Q: The target is a polyketide cyclase from Bacteroidota, possibly one domain of it: MTSTKKIFNAKDYTNAPQQLRKTRLINAPIEEVWDVVANHGGMTEWMPMISHVELTKPNANGEFTEGCERECQFGPDLLKEKIVFWDAPYGYAYQIADMHLVKDHVGYIQLQPKGSGTEVIWTQYFYPNSNFAMNFVARQIMMPGVMSKALKNLGKQVA

The starting minibinder is: DDDDDDDDDSFDLTESEKKTVKKAVKLIKKLAKKGAKKELKEVAKQFVKFVVLAGDPTSLEIELLEEFLMIMKADDDKELLEYVKSGFIKIEKQ

Predicted structure:
Amino acid sequence: MTSTKKIFNAKDYTNAPQQLRKTRLINAPIEEVWDVVANHGGMTEWMPMISHVELTKPNANGEFTEGCERECQFGPDLLKEKIVFWDAPYGYAYQIADMHLVKDHVGYIQLQPKGSGTEVIWTQYFYPNSNFAMNFVARQIMMPGVMSKALKNLGKQVA
Amino acid sequence: DDDDDDDDDSFDLTESEKKTVKKAVKLIKKLAKKGAKKELKEVAKQFVKFVVLAGDPTSLEIELLEEFLMIMKADDDKELLEYVKSGFIKIEKQ
Repeated sequence: MTSTKKIFNAKDYTNAPQQLRKTRLINAPIEEVWDVVANHGGMTEWMPMISHVELTKPNANGEFTEGCERECQFGPDLLKEKIVFWDAPYGYAYQIADMHLVKDHVGYIQLQPKGSGTEVIWTQYFYPNSNFAMNFVARQIMMPGVMSKALKNLGKQVA
Repeated sequence: DDDDDDDDDSFDLTESEKKTVKKAVKLIKKLAKKGAKKELKEVAKQFVKFVVLAGDPTSLEIELLEEFLMIMKADDDKELLEYVKSGFIKIEKQ
């Protein structure tokens, strides 16, 4: 066995603290879950509030893996994102360019085999960038809700 | 066939969820009491828009929307009250 799982370390990409973490056990093999997760354009099918995804820049190898850029329409906000870590089929990390809600953002979607299924662990790091009431509601209610709904939808899509 | 056995129906929030709602309500009431109408409108509008666009609202989201209605009615802010009410209607139609 020569395959080596890469190690993701958020500190390589941000000094911001972990703000959000959601986990879901999905009843499908890791390769099937990864095929959906790794499909940038397919996010519109499972990610709430994402209405459009555009792959704006391939990496140096012409690929839409580590080093590529994408834009995601998230409700009223256009999120400009760079893929900064890619370890198929175990996960990828992305950075959202600073915007009115978040600063120094890194998101990490990790997949790992668990029994006959796949555990998906989604973690987000950032500094909140709005007023204190909005930051609290966004971090404690709104974003956990989106993340839980997304992971539930992901499970339905691979079923 | 929900494999999450926690009691998270619309009326049975976990202790952590209840604490989160209480903190959110306290912050919103503080804004209303200070006369911070602009900030209150921003939070309410963003939250309603978020819940409508995300769909499939959670117990927490519903509870906070209900608290917004109560606060807005007590504050007699008709414009904001109608905005929050319209959010509930859109959610019910999903």

All structures and binding outcomes discussed here are computed predictions rather than measurements.

Q: The binder's L27 rests against target F132 and F136, and its E61 forms a salt bridge with target K149. Is the L27M/E61D variant expected to keep, gain or lose binding?

A: It is likely to lose a great deal, and no reliable bound arrangement emerges. Aspartate keeps the charge but may be too short to reach K149, while methionine is more flexible than leucine. Either could be responsible. The starting design remains the current lead.

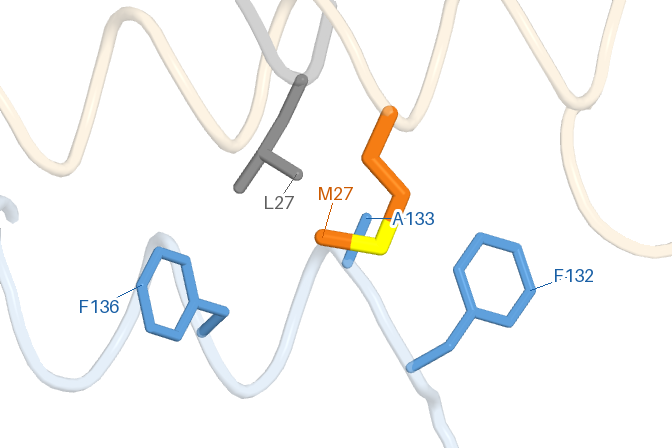
L27M near target F132, A133 and F136, with the old side chain gray, the new one orange and target residues blue. The close-ups each come from a single predicted structure, whose polar contacts are dashed; only those that persist from model to model count as bonds in the text.

Q: Binder F47 contacts target V137, I141 and M142, and binder F50 contacts target M49, M142 and V146. Could F47L/F50I give a tighter hold?

A: No, the predicted hold is far looser, with no clear placement on the target. Shrinking two neighbouring hydrophobic side chains at once may leave this nonpolar patch underfilled, though their separate effects are unknown.

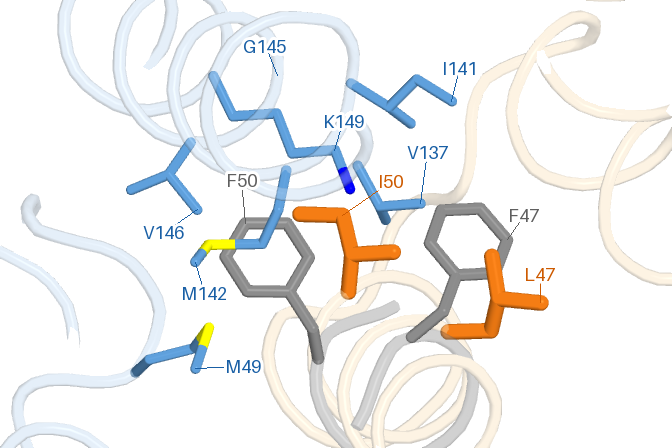
F47L and F50I among target M49, V137, I141, M142 and V146.

Q: Binder E42 only grazes target N131 and M134, while F50 sits on the hydrophobic patch. Is E42L/F50L harmful or helpful to the complex?

A: Very harmful, by prediction, and the binder's position becomes uncertain. Leucine may fit poorly at 50, or the edge of the interface may prefer a polar residue at 42.

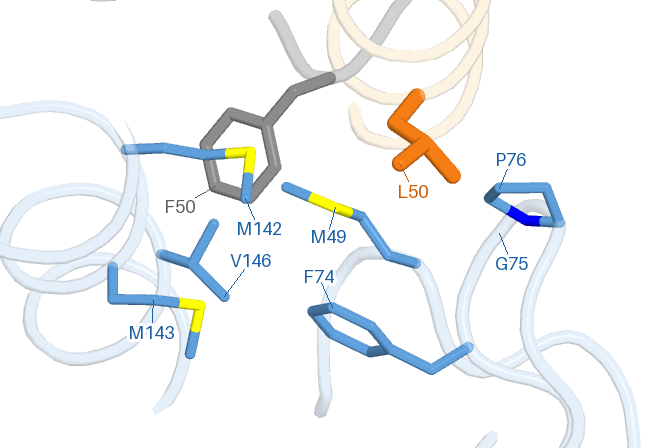
F50L beside target M49, F74, M142 and V146.

Q: Binder L31 brushes target A133, and binder L60 leans on target I141. Tell me whether L31I/L60I leaves predicted binding better or worse than the current lead's.

A: Neither; it looks about equal. I31 settles against A133, I60 retains I141, and binder D9 gains a salt bridge to target K152. Both sites seem to accept a differently branched side chain of the same size. The current lead stays.

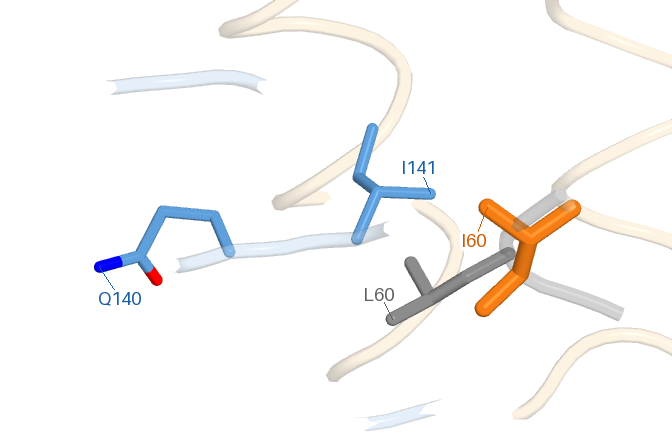
L60I next to target Q140 and I141.

Q: Binder A54 touches target M49, and the backbone of binder G55 hydrogen-bonds to target K149. Characterise the effect of A54T/G55R.

A: Unfavourable: predicted binding suffers, and no dependable pose results. Where the second helix ends, larger residues may crowd the target or disturb the turn. Arginine also brings positive charge near K149.

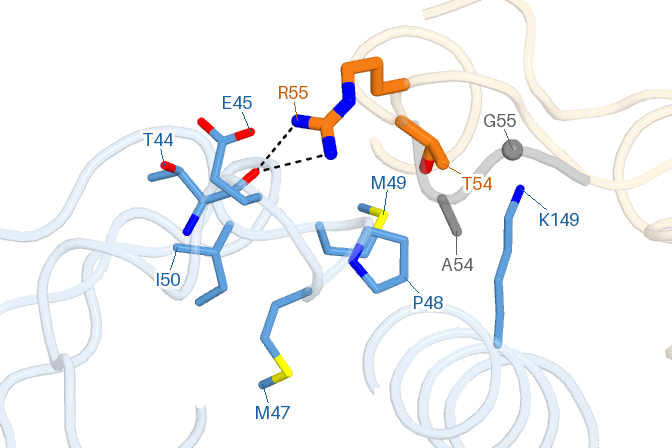
A54T and G55R near target P48, M49 and K149.

Q: Binder P57 lightly touches target K149, the salt-bridge partner of E61. Give me a call on P57V/E61L: keep, cut, or indifferent?

A: Cut; modelled binding worsens sharply, leaving the pose unresolved. Leucine cannot pair with the lysine's charge, and removing proline may loosen the loop before the third helix.

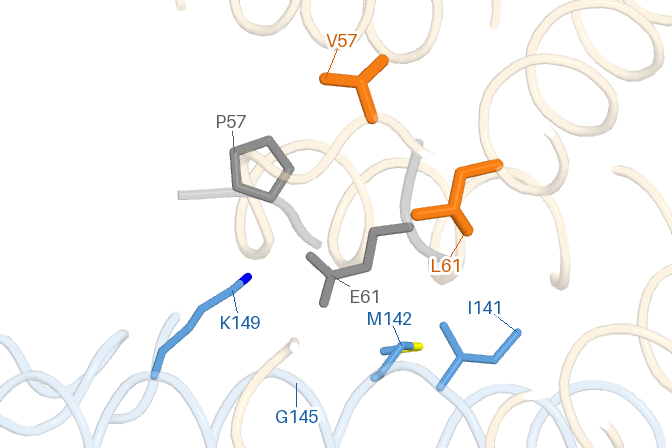
P57V and E61L laid onto the earlier design's pose, near target I141, G145 and K149.

Q: Binder L64 just reaches target V137 and I141, and F50 lies against target M49, M142 and V146. What is expected of F50P/L64W: binding kept, gained or lost?

A: Likely lost, by a wide margin, with no convincing docked form. Proline lacks the backbone hydrogen a helix needs and probably distorts this one. Tryptophan may also be too large for the space at 64.

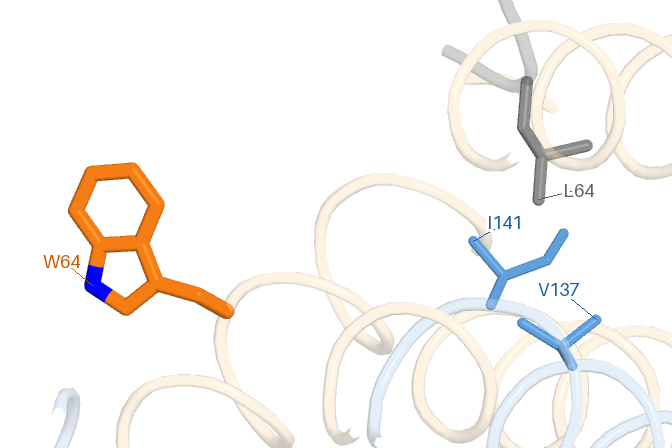
L64W laid onto the earlier design's pose, beside target V137 and I141.

Q: Binder Q46 lies against target M134, and A54 against target M49. Could Q46F/A54F tighten the hold?

A: No, the computed hold is looser and the placement unreliable. Methionines often welcome aromatic neighbours, but there may be no room for a ring at one or both sites. Both variants that enlarge A54 fare worse, although each carries a second replacement.

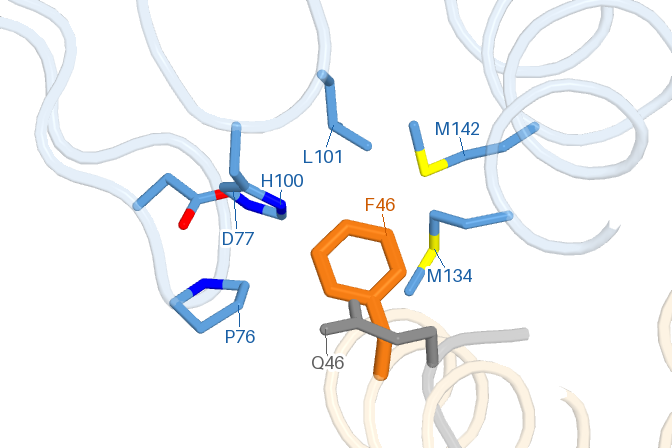
Q46F near target P76, H100, L101 and M134.

Q: Binder A24 and L27 both meet target F136, and L27 also meets F132. Does A24L/L27D harm or help the complex?

A: It is predicted to harm it severely, and no trustworthy pose remains. Aspartate puts a charge against two aromatic rings, which probably carries a cost for shedding water. Leucine at 24 may also crowd F136.

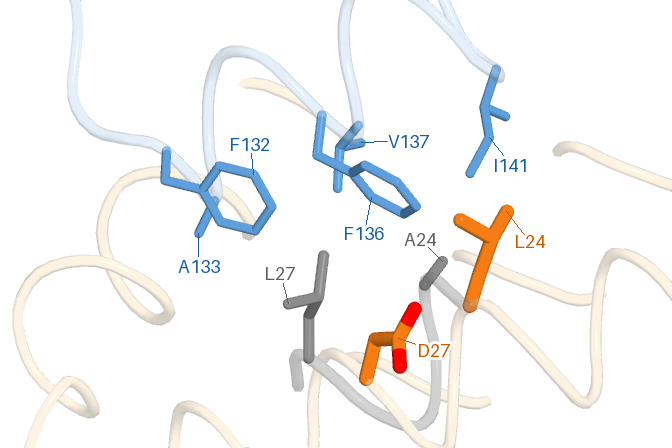
A24L and L27D facing target F132, A133 and F136.

Q: Neither D5, in the binder's acidic tail, nor M70, in its third helix, has a lasting target contact. Does D5S/M70E leave binding better or worse?

A: Far better in the prediction, and this variant becomes the current lead. S5 only skims target R24, and E70 still has no steady partner. Elsewhere, binder K30 and L31 gain contact with target F132 and binder E39 with target N131, while binder T20 loses target Q140. The new side chains' own contacts don't explain the gain. An indirect shift in how the helices sit is possible, and neither replacement can be credited alone.

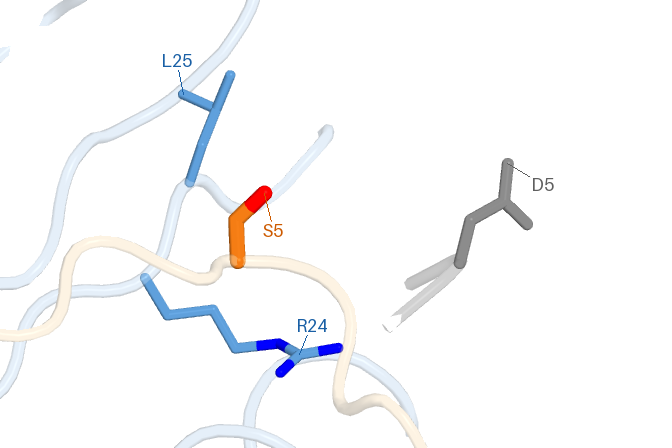
D5S near target R24 and L25, with the old binder laid onto the new pose.

Q: Binder D7 makes glancing contact with target R24 and K152, and E61 still pairs with target K149. How would you characterise D7N/E61V?

A: Strongly unfavourable: predicted binding suffers, and the binder finds no definite seat. Both replacements remove negative charge near basic target residues. Aspartate, leucine and valine at 61 all accompany large losses, suggesting that glutamate's charge and reach both matter, though none appears alone.

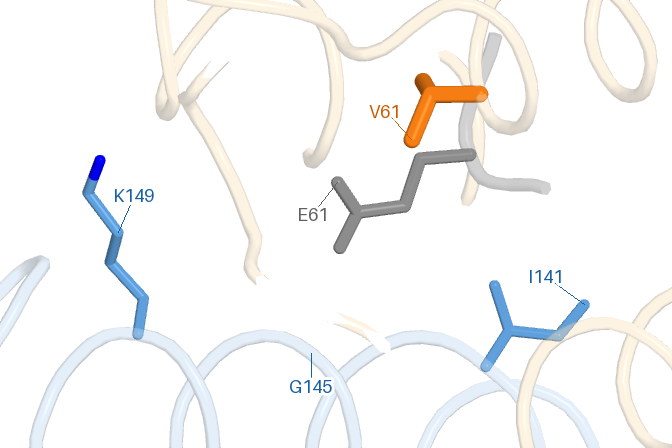
E61V beside target I141, G145 and K149.

Q: Binder T20 contacts target F136 and I141, while binder L81 has no regular partner on the target. Keep, cut, or indifferent on T20I/L81A?

A: Keep; predicted binding improves, and these replacements join D5S/M70E in the current lead. I20 touches the same two residues, and binder L53 regains contact with target G75. Isoleucine retains threonine's branching but trades its hydroxyl for hydrocarbon, which plausibly suits these nonpolar neighbours. A81 stays out of contact, but could contribute through the fold.

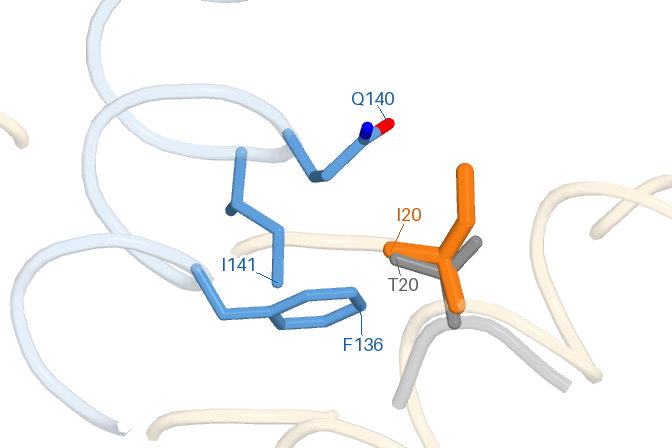
T20I against target F136, Q140 and I141.

Q: E67 and M72, in the binder's third helix, make no consistent target contact. Should we expect E67D/M72L to keep, gain or lose binding?

A: A heavy loss is likely, with no well-defined complex. Interface contacts offer no explanation. Aspartate favours helices less than glutamate, and leucine may fit differently within the binder, so a disturbed fold is one possibility.

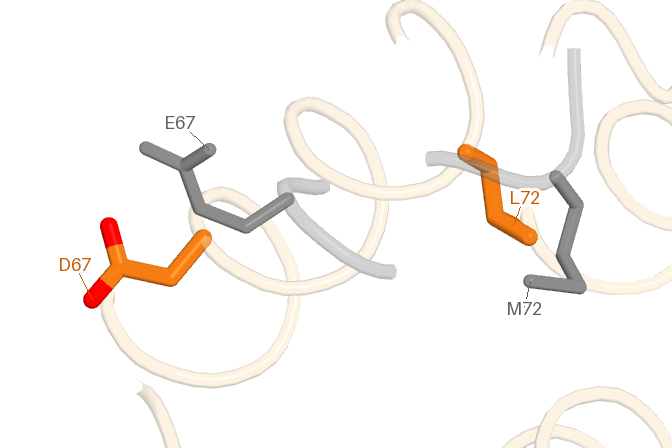
E67D and M72L, with no target residue close enough to be drawn.

Q: Binder L53 touches target M49 and G75, whereas binder F68 has no steady contact. Might L53E/F68W hold the target more tightly?

A: No, the modelled hold is much looser. E53 keeps M49 but loses G75, and W68 gains no partner. Binder E42 also loses the hydrogen bond to target S130 and the contact with M134 that it has in the current lead. A carboxylate probably suits the nonpolar site at 53 poorly, and the larger ring at 68 may shift the helices.

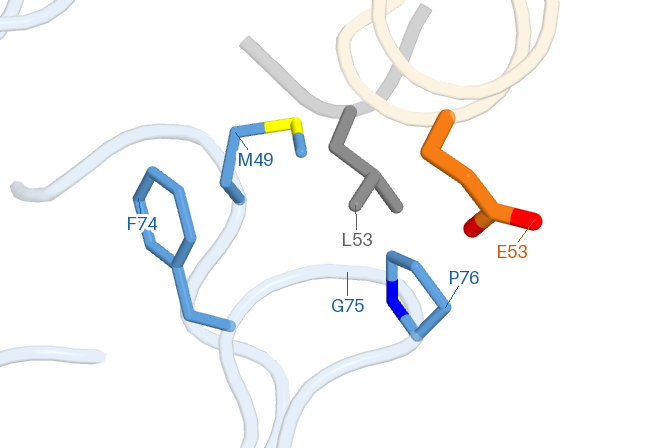
L53E near target M49, F74, G75 and P76.

Q: Binder K23 lies along target F136, and G55 offers its backbone to target K149. Is K23P/G55S harmful or helpful?

A: Very harmful, according to the prediction. The binder adopts a different pose, in which P23 has no lasting contact and S55 meets target A133 instead. Proline probably disrupts the first helix, and serine may alter a turn that favours glycine.

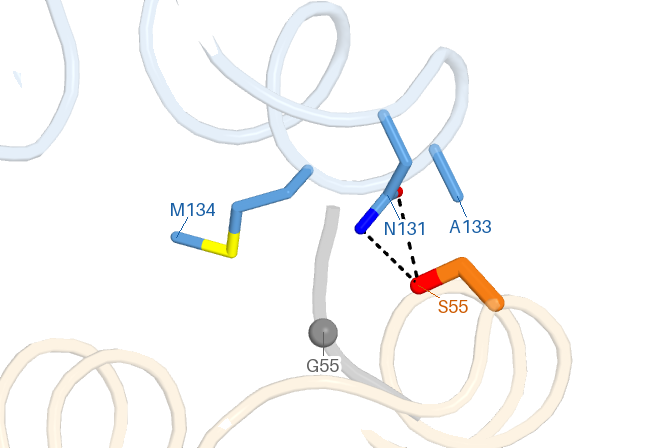
G55S near target N131, A133 and M134, with the old binder laid onto the new pose.

Q: In the current lead, binder Q46 contacts target L101 and M134, and binder Y83 has no stable contact. Is binding better or worse with Q46T/Y83F?

A: Neither; predicted binding looks about equal, so the current lead stands. T46 keeps M134 and exchanges L101 for target M142, while F83 stays clear. Position 46 appears to tolerate a smaller polar residue.

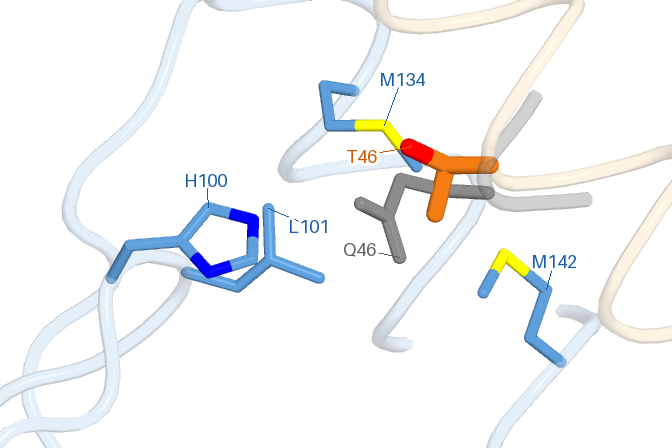
Q46T among target H100, L101, M134 and M142.

Q: Binder F50 now contacts target F74, M142 and V146, and L60 contacts target I141. Characterise the effect of F50T/L60I.

A: Neutral: computed binding is essentially unaltered, and the variant is not carried forward. T50 touches target M49 and M142, and I60 keeps I141. Binder K30 and L31 lose target F132, and binder F47 loses I141. A ring at 50 is therefore not essential in this design. The earlier losses with isoleucine and leucine there may reflect the accompanying F47L and E42L, or the different parent sequence.

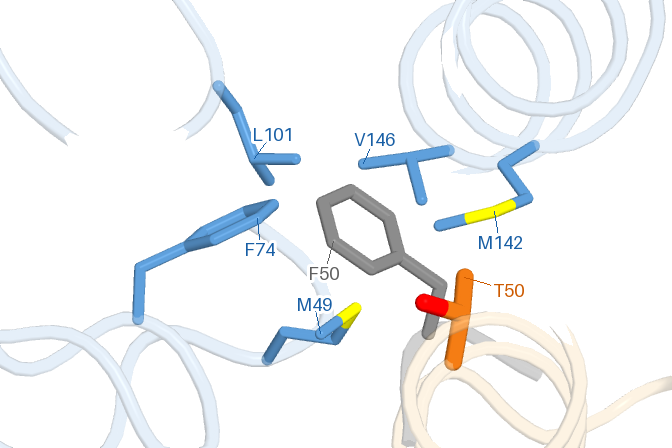
F50T beside target M49, F74, M142 and V146.

Q: Which design is best overall?

A: The one carrying D5S/T20I/M70E/L81A, which has a confidently modelled interface and is predicted to bind far better than the start: DDDDSDDDDSFDLTESEKKIVKKAVKLIKKLAKKGAKKELKEVAKQFVKFVVLAGDPTSLEIELLEEFLEIMKADDDKELAEYVKSGFIKIEKQ

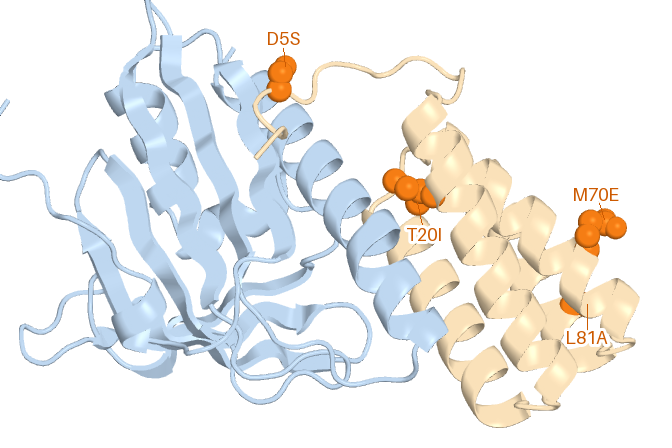
The final complex, with the target pale blue, the binder pale orange and side chains that differ from the start as orange spheres.

Q: What does this target want from a binder?

A: The predictions favour hydrophobic coverage of the target's helical surface from F132 to V146, presented on intact helices. Binder I20, A24, L27 and L31, with the long side chains of K23 and K30, cover target F132, A133 and F136. Binder V43, F47, F50, L60 and L64 cover target M134, V137, I141, M142 and V146, while L53 reaches target M49 and G75. Isoleucine is tolerated at 31 and 60, and threonine at 46 and 50.

Around that patch, they favour glutamate at binder 61 and glycine at 55, both engaging target K149, with a small residue at 54. Binder E42 hydrogen-bonds to target S130, and tail residues D7 and D9 pair with target R24 and K152.

They disfavour proline within the contacting helices, negative charge at binder 27 or 53, extra bulk at 24, 54 or 64, and shortening or neutralising E61. These are inferences from paired replacements. Positions away from the target also deserve care, since changes there accompany both a large predicted gain and a large predicted loss.